The target is a ProQ/FINO family protein from Candidatus Odyssella thessalonicensis.

Target sequence: MTRKPLTLNPTQVQQAQTKLNQLKAYYETGQEQIAPKAPPLPKEVSKEAKQKKEQRQQQLQARKERAQSIRKALEWLQETYPHCFSKDTPKPLKKRIEKDIFEHELPFARILIRYTLAFYTRWHKYLKALIDETHRHNLQGEPVEEITETDKAYALEKLKHRKERYHARLKAKKVKPSKETL

Starting design, a 69-residue minibinder: QSIFSQFKSPKEMAKFAFEFAKENGIFDSEDFLDEVYDFLKENKDVFKFLRQFDDPDEFFNFLMFMMGF

Modelled complex:
């Protein structure tokens, strides 16, 4: 693909800038810490149930399309680098491993590989591996970098807060019978 | 062969997700079961998408992604 349109309209420029900012944060903080977020939807909506329902349906449809794309890219990674990527026993990954992946021709856009790695490194078993193991591995499955105590602390805190967030979300749903949600 | 294609209803899939989360120490609240069931019941296209998986870990992680967890 020559993937560069000659010009971008103002909306396309804003969307591209937003995506670039999300990617920059991802790379500066490591792939385990940040996944690109969907653009925020308007939080406050009048009581127009139709408009709110459409926004949720659009958001869910976009999430499903992203999941389908991530699934295909993850399958390709596991087939291409079977000593590195595993559904059952994921290994901690070399930092900036996407650079190594990008050294070869890809059947996917680079941004999708970045989203896929962000998704993969947030798996419960991946975070457990990061806590339990001593080294990050390259595409050949070889240990190449030590896992830092900062990395382990982050993984521990992420697992702890994930469980707490689930409890809080479910508890808030039970405690808040609101007529506005009819 | 997909083991999840054997789930004929959102309720069966939700029970599997809950037991998986409990067995793996991820989450063990029964409110999670109800939340997953409600989500899958209201979003049948997601239920059908998730039936195509053949690995329990991948299934669970995509379920969490779809639910916004």
């Amino acid at each position: 693909m020559t993937r560069k349109p000659l010009t971008l309209n103002p909306t396309q420029v804003q969307q591209a800038q937003t995506k670039l900012n999300q990617l920059k944060a991802y790379y500066e903080t490591g792939q385990e810490q940040i996944a690109p977020k969907a653009p925020p939807l308007p939080k406050e909506v009048s009581k127009e149930a139709k408009q709110k329902k459409e926004q949720r349906q659009q958001q869910l449809q976009a999430r499903k399309e992203r999941a389908q794309s991530i699934r295909k890219a993850l399958e390709w990674l596991q087939e291409t680098y079977p000593h590195c990527f595993s559904k059952d026993t994921p290994k901690p990954l070399k930092k900036r491993i996407e650079k190594d992946i990008f050294e070869h021709e890809l059947p996917f856009a680079r941004i999708l590989i970045r989203y896929t790695l962000a998704f993969y490194t947030r798996w419960h078993k991946y975070l457990k591996a990061l806590i339990d193991e001593t080294h990050r591995h390259n595409l050949q499955g070889e240990p190449v970098e030590e896992i830092t105590e900062t990395d382990k602390a982050y993984a521990l805190e992420k697992l702890k807060h994930r469980k707490e967030r689930y409890h809080a979300r479910l508890k808030a749903k039970k405690v808040k019978p609101s007529k506005e949600t009819l | 062969q997909s083991i999840f294609s054997q789930f004929k209803s959102p309720k069966e899939m939700a029970k599997f997700a809950f037991e998986f989360a409990k067995e793996n120490g991820i989450f063990d609240s029964e409110d999670f079961l109800d939340e997953v069931y409600d989500f899958l019941k209201e979003n049948k296209d997601v239920f059908k998408f998730l039936r195509q998986f053949d690995d329990p870990d991948e299934f669970f992680n995509f379920l969490m992604f779809m639910m916004g967890f």

The site is largely helical and rich in positive charge. It includes the target's Leu60 to Leu74, a loop bearing Lys87 and Asp88, an aromatic patch around Phe119 and Trp123, and the stretch from Arg162 to Lys174. All structures and binding outcomes here are computer predictions, not measurements. Mutations are always in the binder, and each is made on the current lead, initially the starting design.

Trial 1. Would ordering I26G+E35P+D55E+F65Y give me a better predicted binder than I have now?

Result: No, a far worse one, with no reliable placement on the target. Previously, Ile26 meets target His124, Glu35 pairs with target Lys173, Asp55 touches target Lys87, and Phe65 lies against target Ala67 and Phe119. Proline may disrupt helix 2, but no single mutation can be blamed.

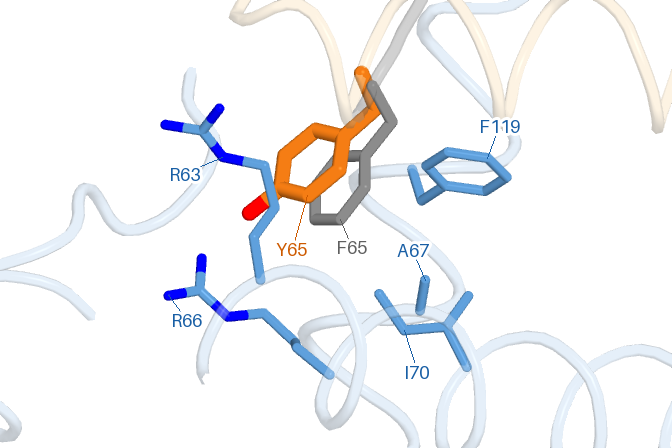
F65Y overlaid on the earlier pose near target Arg63, Ala67 and Phe119, with the old side chain gray, the new orange and target residues blue. In every panel, a dashed line is a polar contact in that particular model; only those that persist from model to model count as bonds in the text.

Trial 2. For E35K+F39Y+F49L+D57A, which way does predicted binding move?

Result: Sharply downward, and the model cannot settle on a complex. Glu35 and Asp57 form salt bridges with target Lys173 and Lys125 in the lead, while Phe39 covers target Leu60 and Phe49 covers target Ala67 and Gln68. Removing two acids and adding a lysine probably suits this positive surface poorly.

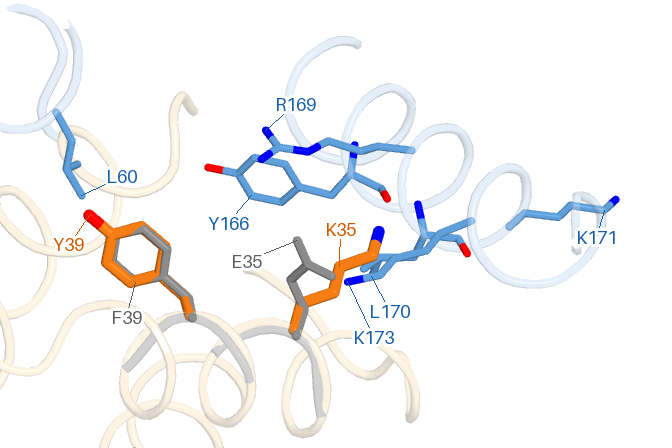
E35K and F39Y overlaid on the earlier pose near target Leu60, Leu170 and Lys173.

Trial 3. Is D31Y+E35N a predicted improvement over the current lead?

Result: No, it is a large step backward, without a dependable pose. Both original helix 2 acids rest on target Leu170 and pair with target lysines, Asp31 with Lys174 and Glu35 with Lys173. Neutral replacements cannot form those salt bridges, which suggests that at least one matters.

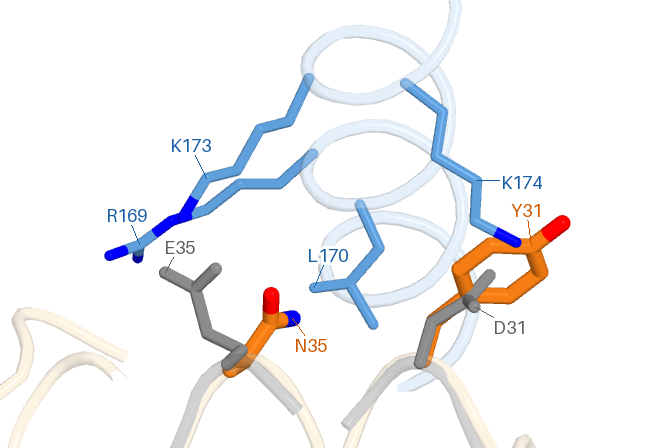
D31Y and E35N overlaid on the earlier pose near target Leu170, Lys173 and Lys174.

Trial 4. What is the computed verdict on F27L+M66K?

Result: Strongly detrimental, and the binder docks differently. Loop residue 27 leaves the target's Tyr166 region for Arg66, Ala67 and Phe119. In helix 4, Met66 lies against target Leu60, Arg63 and Lys64, whereas Lys66 finds no lasting partner. Its positive neighbors may repel it, although the smaller Leu27 could also contribute.

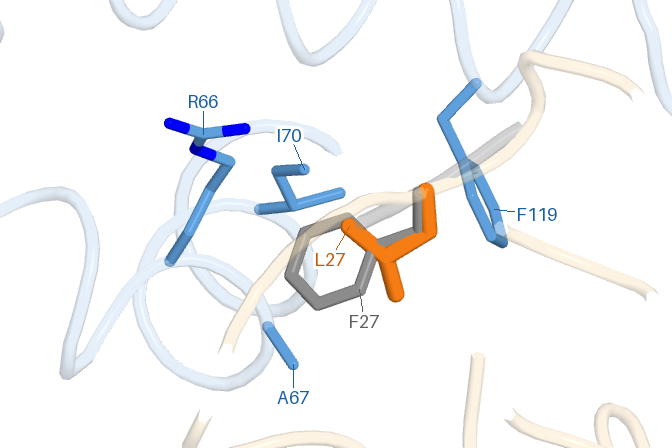
F27L near target Arg66, Ala67 and Phe119, with the old binder overlaid on the new pose.

Trial 5. Would G25T+N61W be expected to bind less well than the current lead?

Result: Yes, much less well. Loop residue 25 gains contact with target His124, and residue 61 in helix 4 adds target Phe119 to its existing partner Trp123. Binder Asp45 loses its salt bridge to target Lys64, but Glu58 gains one to target Arg71. The contacts do not explain the drop; tryptophan's bulk or the loss of a flexible glycine might.

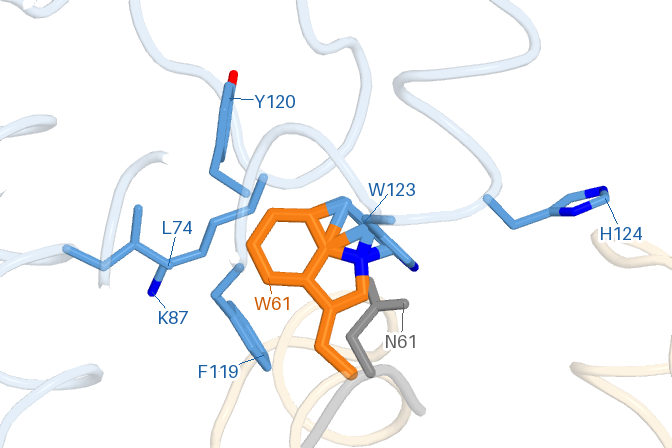
N61W beside target Lys87, Phe119, Tyr120 and Trp123.

Trial 6. Is predicted binding impaired by N61M+F65Y+M66L+F69L?

Result: Not at all; it is enhanced, and this variant becomes the current lead. Where Asn61 touches only target Trp123, Met61 also reaches Lys87, Phe119 and Tyr120. A flexible, nonpolar chain plausibly fits this aromatic patch well. Tyr65 adds packing-site support through a backbone hydrogen bond with target Arg63, Leu66 keeps target Arg63 and Lys64, and terminal Leu69 keeps target Tyr166 and Arg169. Credit belongs to the group.

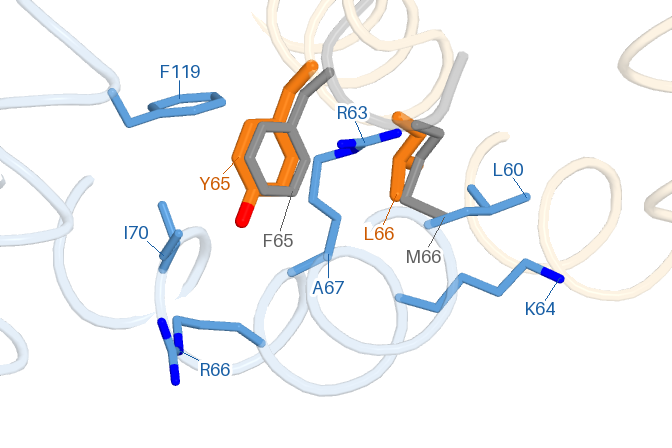
F65Y and M66L beside target Arg63, Lys64, Ala67 and Phe119.

Trial 7. Would ordering D45L+E58I get me a better binder, according to the prediction?

Result: No, a much worse one, whose position is uncertain. In the lead, Asp45 in helix 3 pairs with target Lys64, and Glu58 in helix 4 lies against target Lys87. Nonpolar replacements probably leave those positive charges less well compensated.

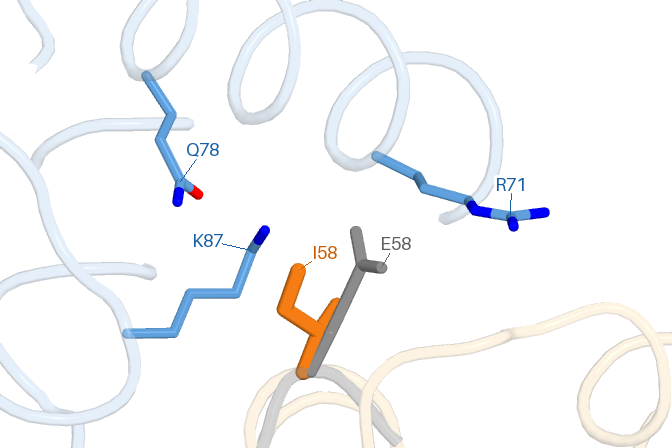
E58I overlaid on the earlier pose near target Arg71, Gln78 and Lys87.

Trial 8. In which direction does Y65F+L69Y shift modelled binding?

Result: Downward. Phe65 keeps similar packing but lacks the backbone hydrogen bond with target Arg63. Tyr69 retains target Tyr166 and Arg169 and adds a backbone hydrogen bond with Arg165. Elsewhere, binder Phe20 and Ile26 lose target Trp123, so the mutations may disturb how the whole binder sits.

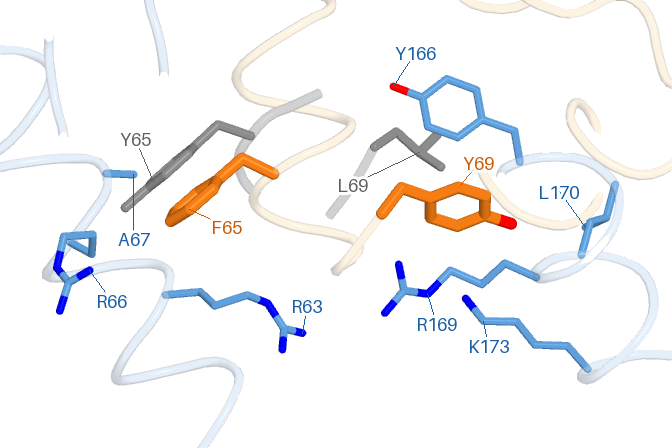
Y65F and L69Y beside target Arg63, Ala67, Tyr166 and Arg169.

Trial 9. Does D55S improve on the current lead in the prediction?

Result: Yes, it is an improvement and is carried forward. This loop residue trades a salt bridge with target Lys87 for simple contact. Meanwhile, binder Glu35 gains a hydrogen bond to target Tyr166, and Phe49 reaches target Arg71. The local change does not explain the gain, though a small neutral residue may let the binder settle better.

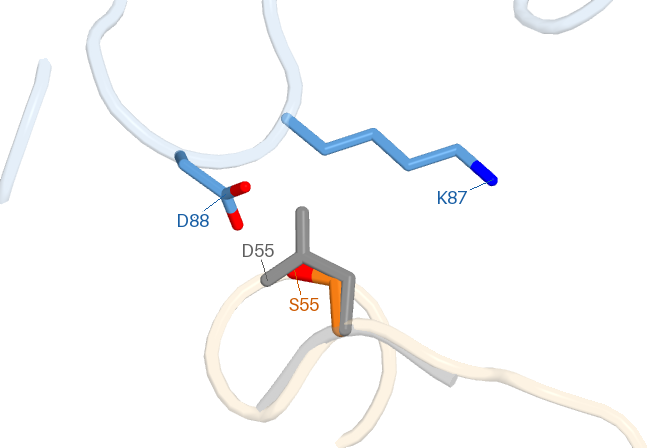
D55S near target Lys87 and Asp88, with the old binder overlaid on the new pose.

Trial 10. What is the predicted verdict on F53A+D54A?

Result: Beneficial, making this the current lead. In the same loop, Phe53 rests on target Arg71, which Ala53 only grazes; residue 54 has no persistent partner before or after. Binder Phe49 gains a backbone hydrogen bond with target Arg71, and Ile26 regains target Trp123. Trimming the loop's side chains may help neighboring parts approach the target.

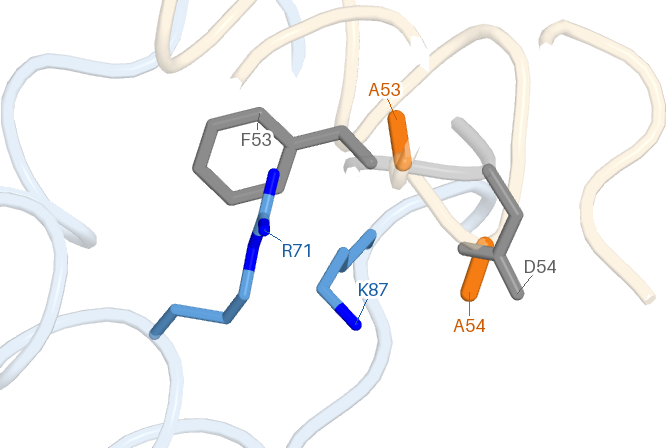
F53A and D54A near target Arg71 and Lys87.

Trial 11. Is Y65L expected to bind less well than the current lead?

Result: No, about as well, so Tyr65 stays. Leucine preserves packing against target Arg63, Ala67 and Phe119, while losing Ile70 and the backbone hydrogen bond with Arg63. Neither that bond nor an aromatic ring appears essential here.

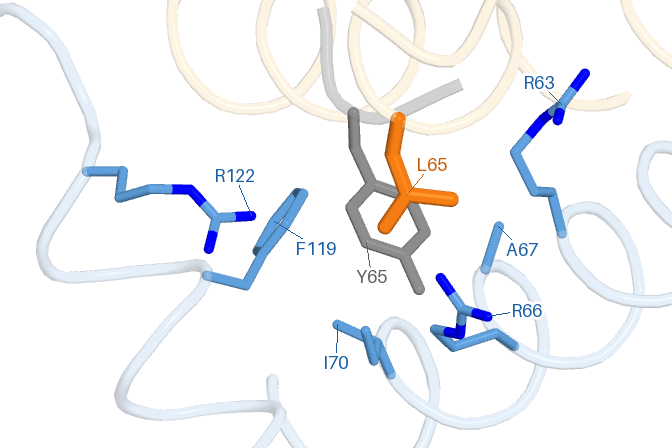
Y65L beside target Arg63, Ala67, Ile70 and Phe119.

Trial 12. Does S55Y impair computed binding?

Result: Yes, severely, and no trustworthy pose emerges. Ser55 only brushes target Lys87 in the lead. With tyrosine the sole change, the likely lesson is that this loop position tolerates a large ring poorly.

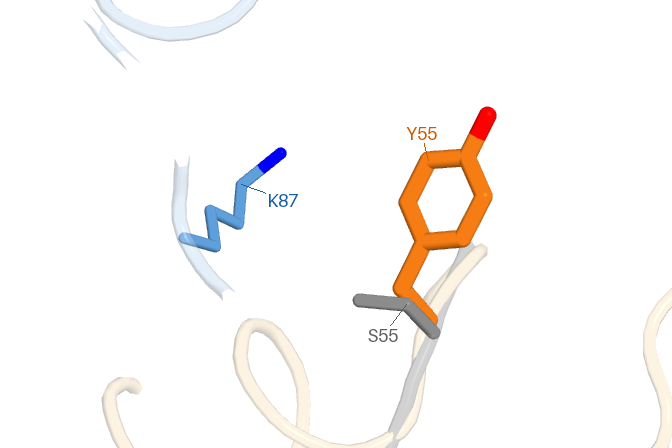
S55Y overlaid on the earlier pose near target Lys87.

Trial 13. Going by the model, would ordering Y65W give me a better binder?

Result: No, a far worse one. Tryptophan keeps target Arg63 and Phe119 but loses Ala67, Ile70 and the backbone hydrogen bond. Binder Ile26 and Phe60 also lose target Trp123. Since leucine is tolerated, the double ring is probably too large to sit properly.

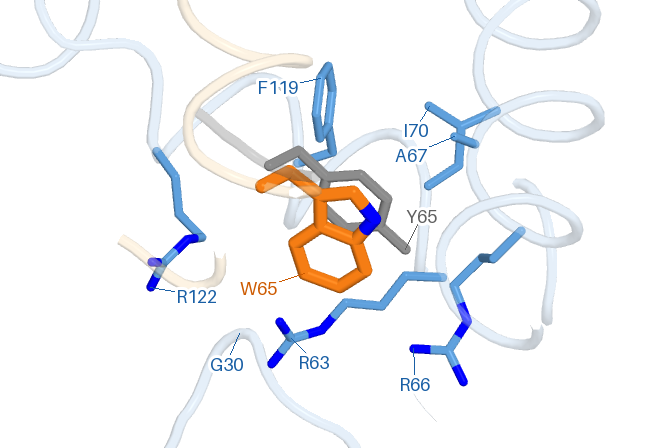
Y65W beside target Arg63, Ala67, Ile70 and Phe119.

Trial 14. For N43F+D57V+F62L+L69I, what is the direction of any predicted change in binding?

Result: Steeply downward. Loop residue 43 exchanges a hydrogen bond to target Lys64 for contact with Leu60, and Val57 cannot keep the salt bridge to target Lys125. Phe62 in helix 4 spans target Ala67, Ile70, Arg71 and Phe119, but Leu62 reaches only Phe119. Ile69 stays on target Tyr166. Lost polar contacts and thinner packing are both plausible causes.

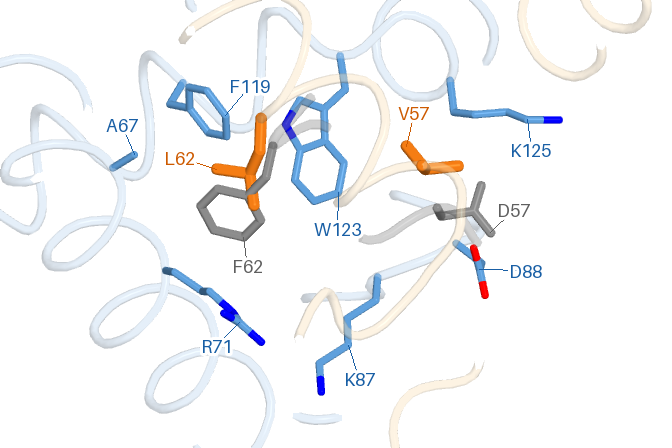
D57V and F62L beside target Ala67, Arg71, Phe119 and Lys125.

Trial 15. Is E42H+N43S+D45L+G68A modelled as an improvement over the current lead?

Result: No, it is a major step backward, with no convincing complex. In the lead, Glu42 has no stable partner, Asn43 and Asp45 both engage target Lys64, and Gly68 forms a backbone hydrogen bond with target Arg165. D45L also appears in trial 7, making it a suspect, but it is never tested alone.

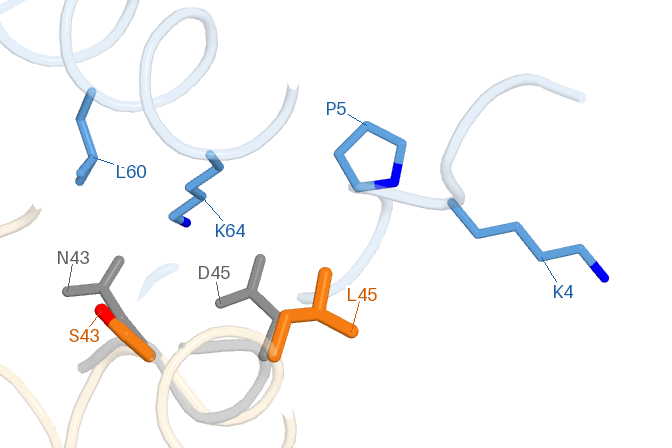
D45L and N43S overlaid on the earlier pose near target Leu60 and Lys64.

Trial 16. What is the model's verdict on F32G+D38H+A53L+L69I?

Result: Highly detrimental. In helix 2, Gly32 keeps a backbone hydrogen bond with target Tyr166 but loses the ring packing, and His38 drops the salt bridge to target Lys173. Leu53 restores contact with target Arg71, while Ile69 lies against target Arg162 and Tyr166. The helix 2 losses may outweigh these contacts, and glycine could also loosen the helix.

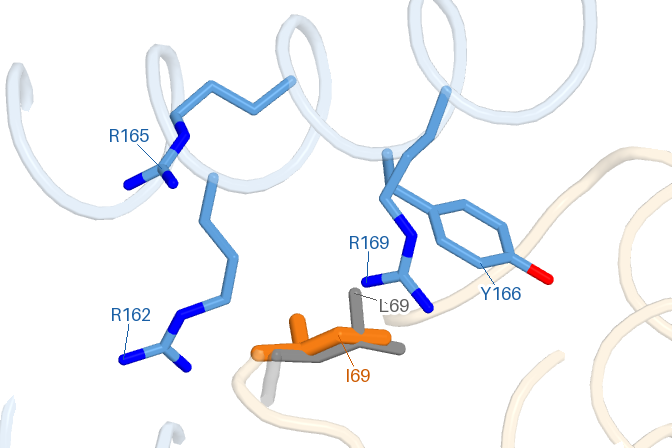
L69I beside target Arg162, Arg165, Tyr166 and Arg169.

The best design overall comes from trial 10 and carries F53A+D54A+D55S+N61M+F65Y+M66L+F69L. It is predicted to bind far better than the start, with a confidently modelled interface.

Final sequence: QSIFSQFKSPKEMAKFAFEFAKENGIFDSEDFLDEVYDFLKENKDVFKFLRQAASPDEFFMFLMYLMGL

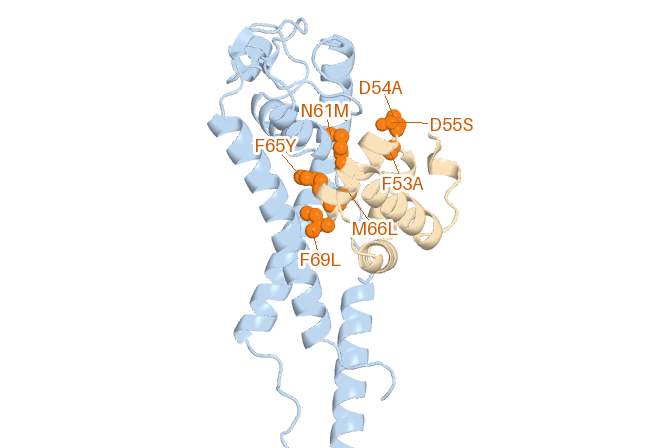
The whole final complex, with the target pale blue, the binder pale orange and side chains that differ from the start as orange spheres.

The predictions favor a nonpolar center surrounded by well-placed acids. In binder helix 4, Met61, Phe62, Tyr65 and Leu66 cover the target surface from Arg63, Ala67 and Ile70 across to Phe119 and Trp123. Position 65 accepts tyrosine or leucine. Binder Phe49 adds packing against target Ala67 and Arg71, while Phe27, Phe32 and Leu69 gather around target Tyr166.

At the edges, the favored designs keep binder Asp31 facing target Lys174, Glu35 and Asp38 facing Lys173, Asp45 facing Lys64, Asp57 facing Lys125, and Glu58 facing Arg71 and Lys87. These acids are only changed in combinations, so their individual worth is uncertain. Binder positions 53 to 55 fare best when small and neutral.

The clearest things to avoid are tyrosine at 55 and tryptophan at 65. More tentatively, the predictions disfavor removing the paired acids, shrinking Phe32 or Phe62, and pointing lysines at this already positive site.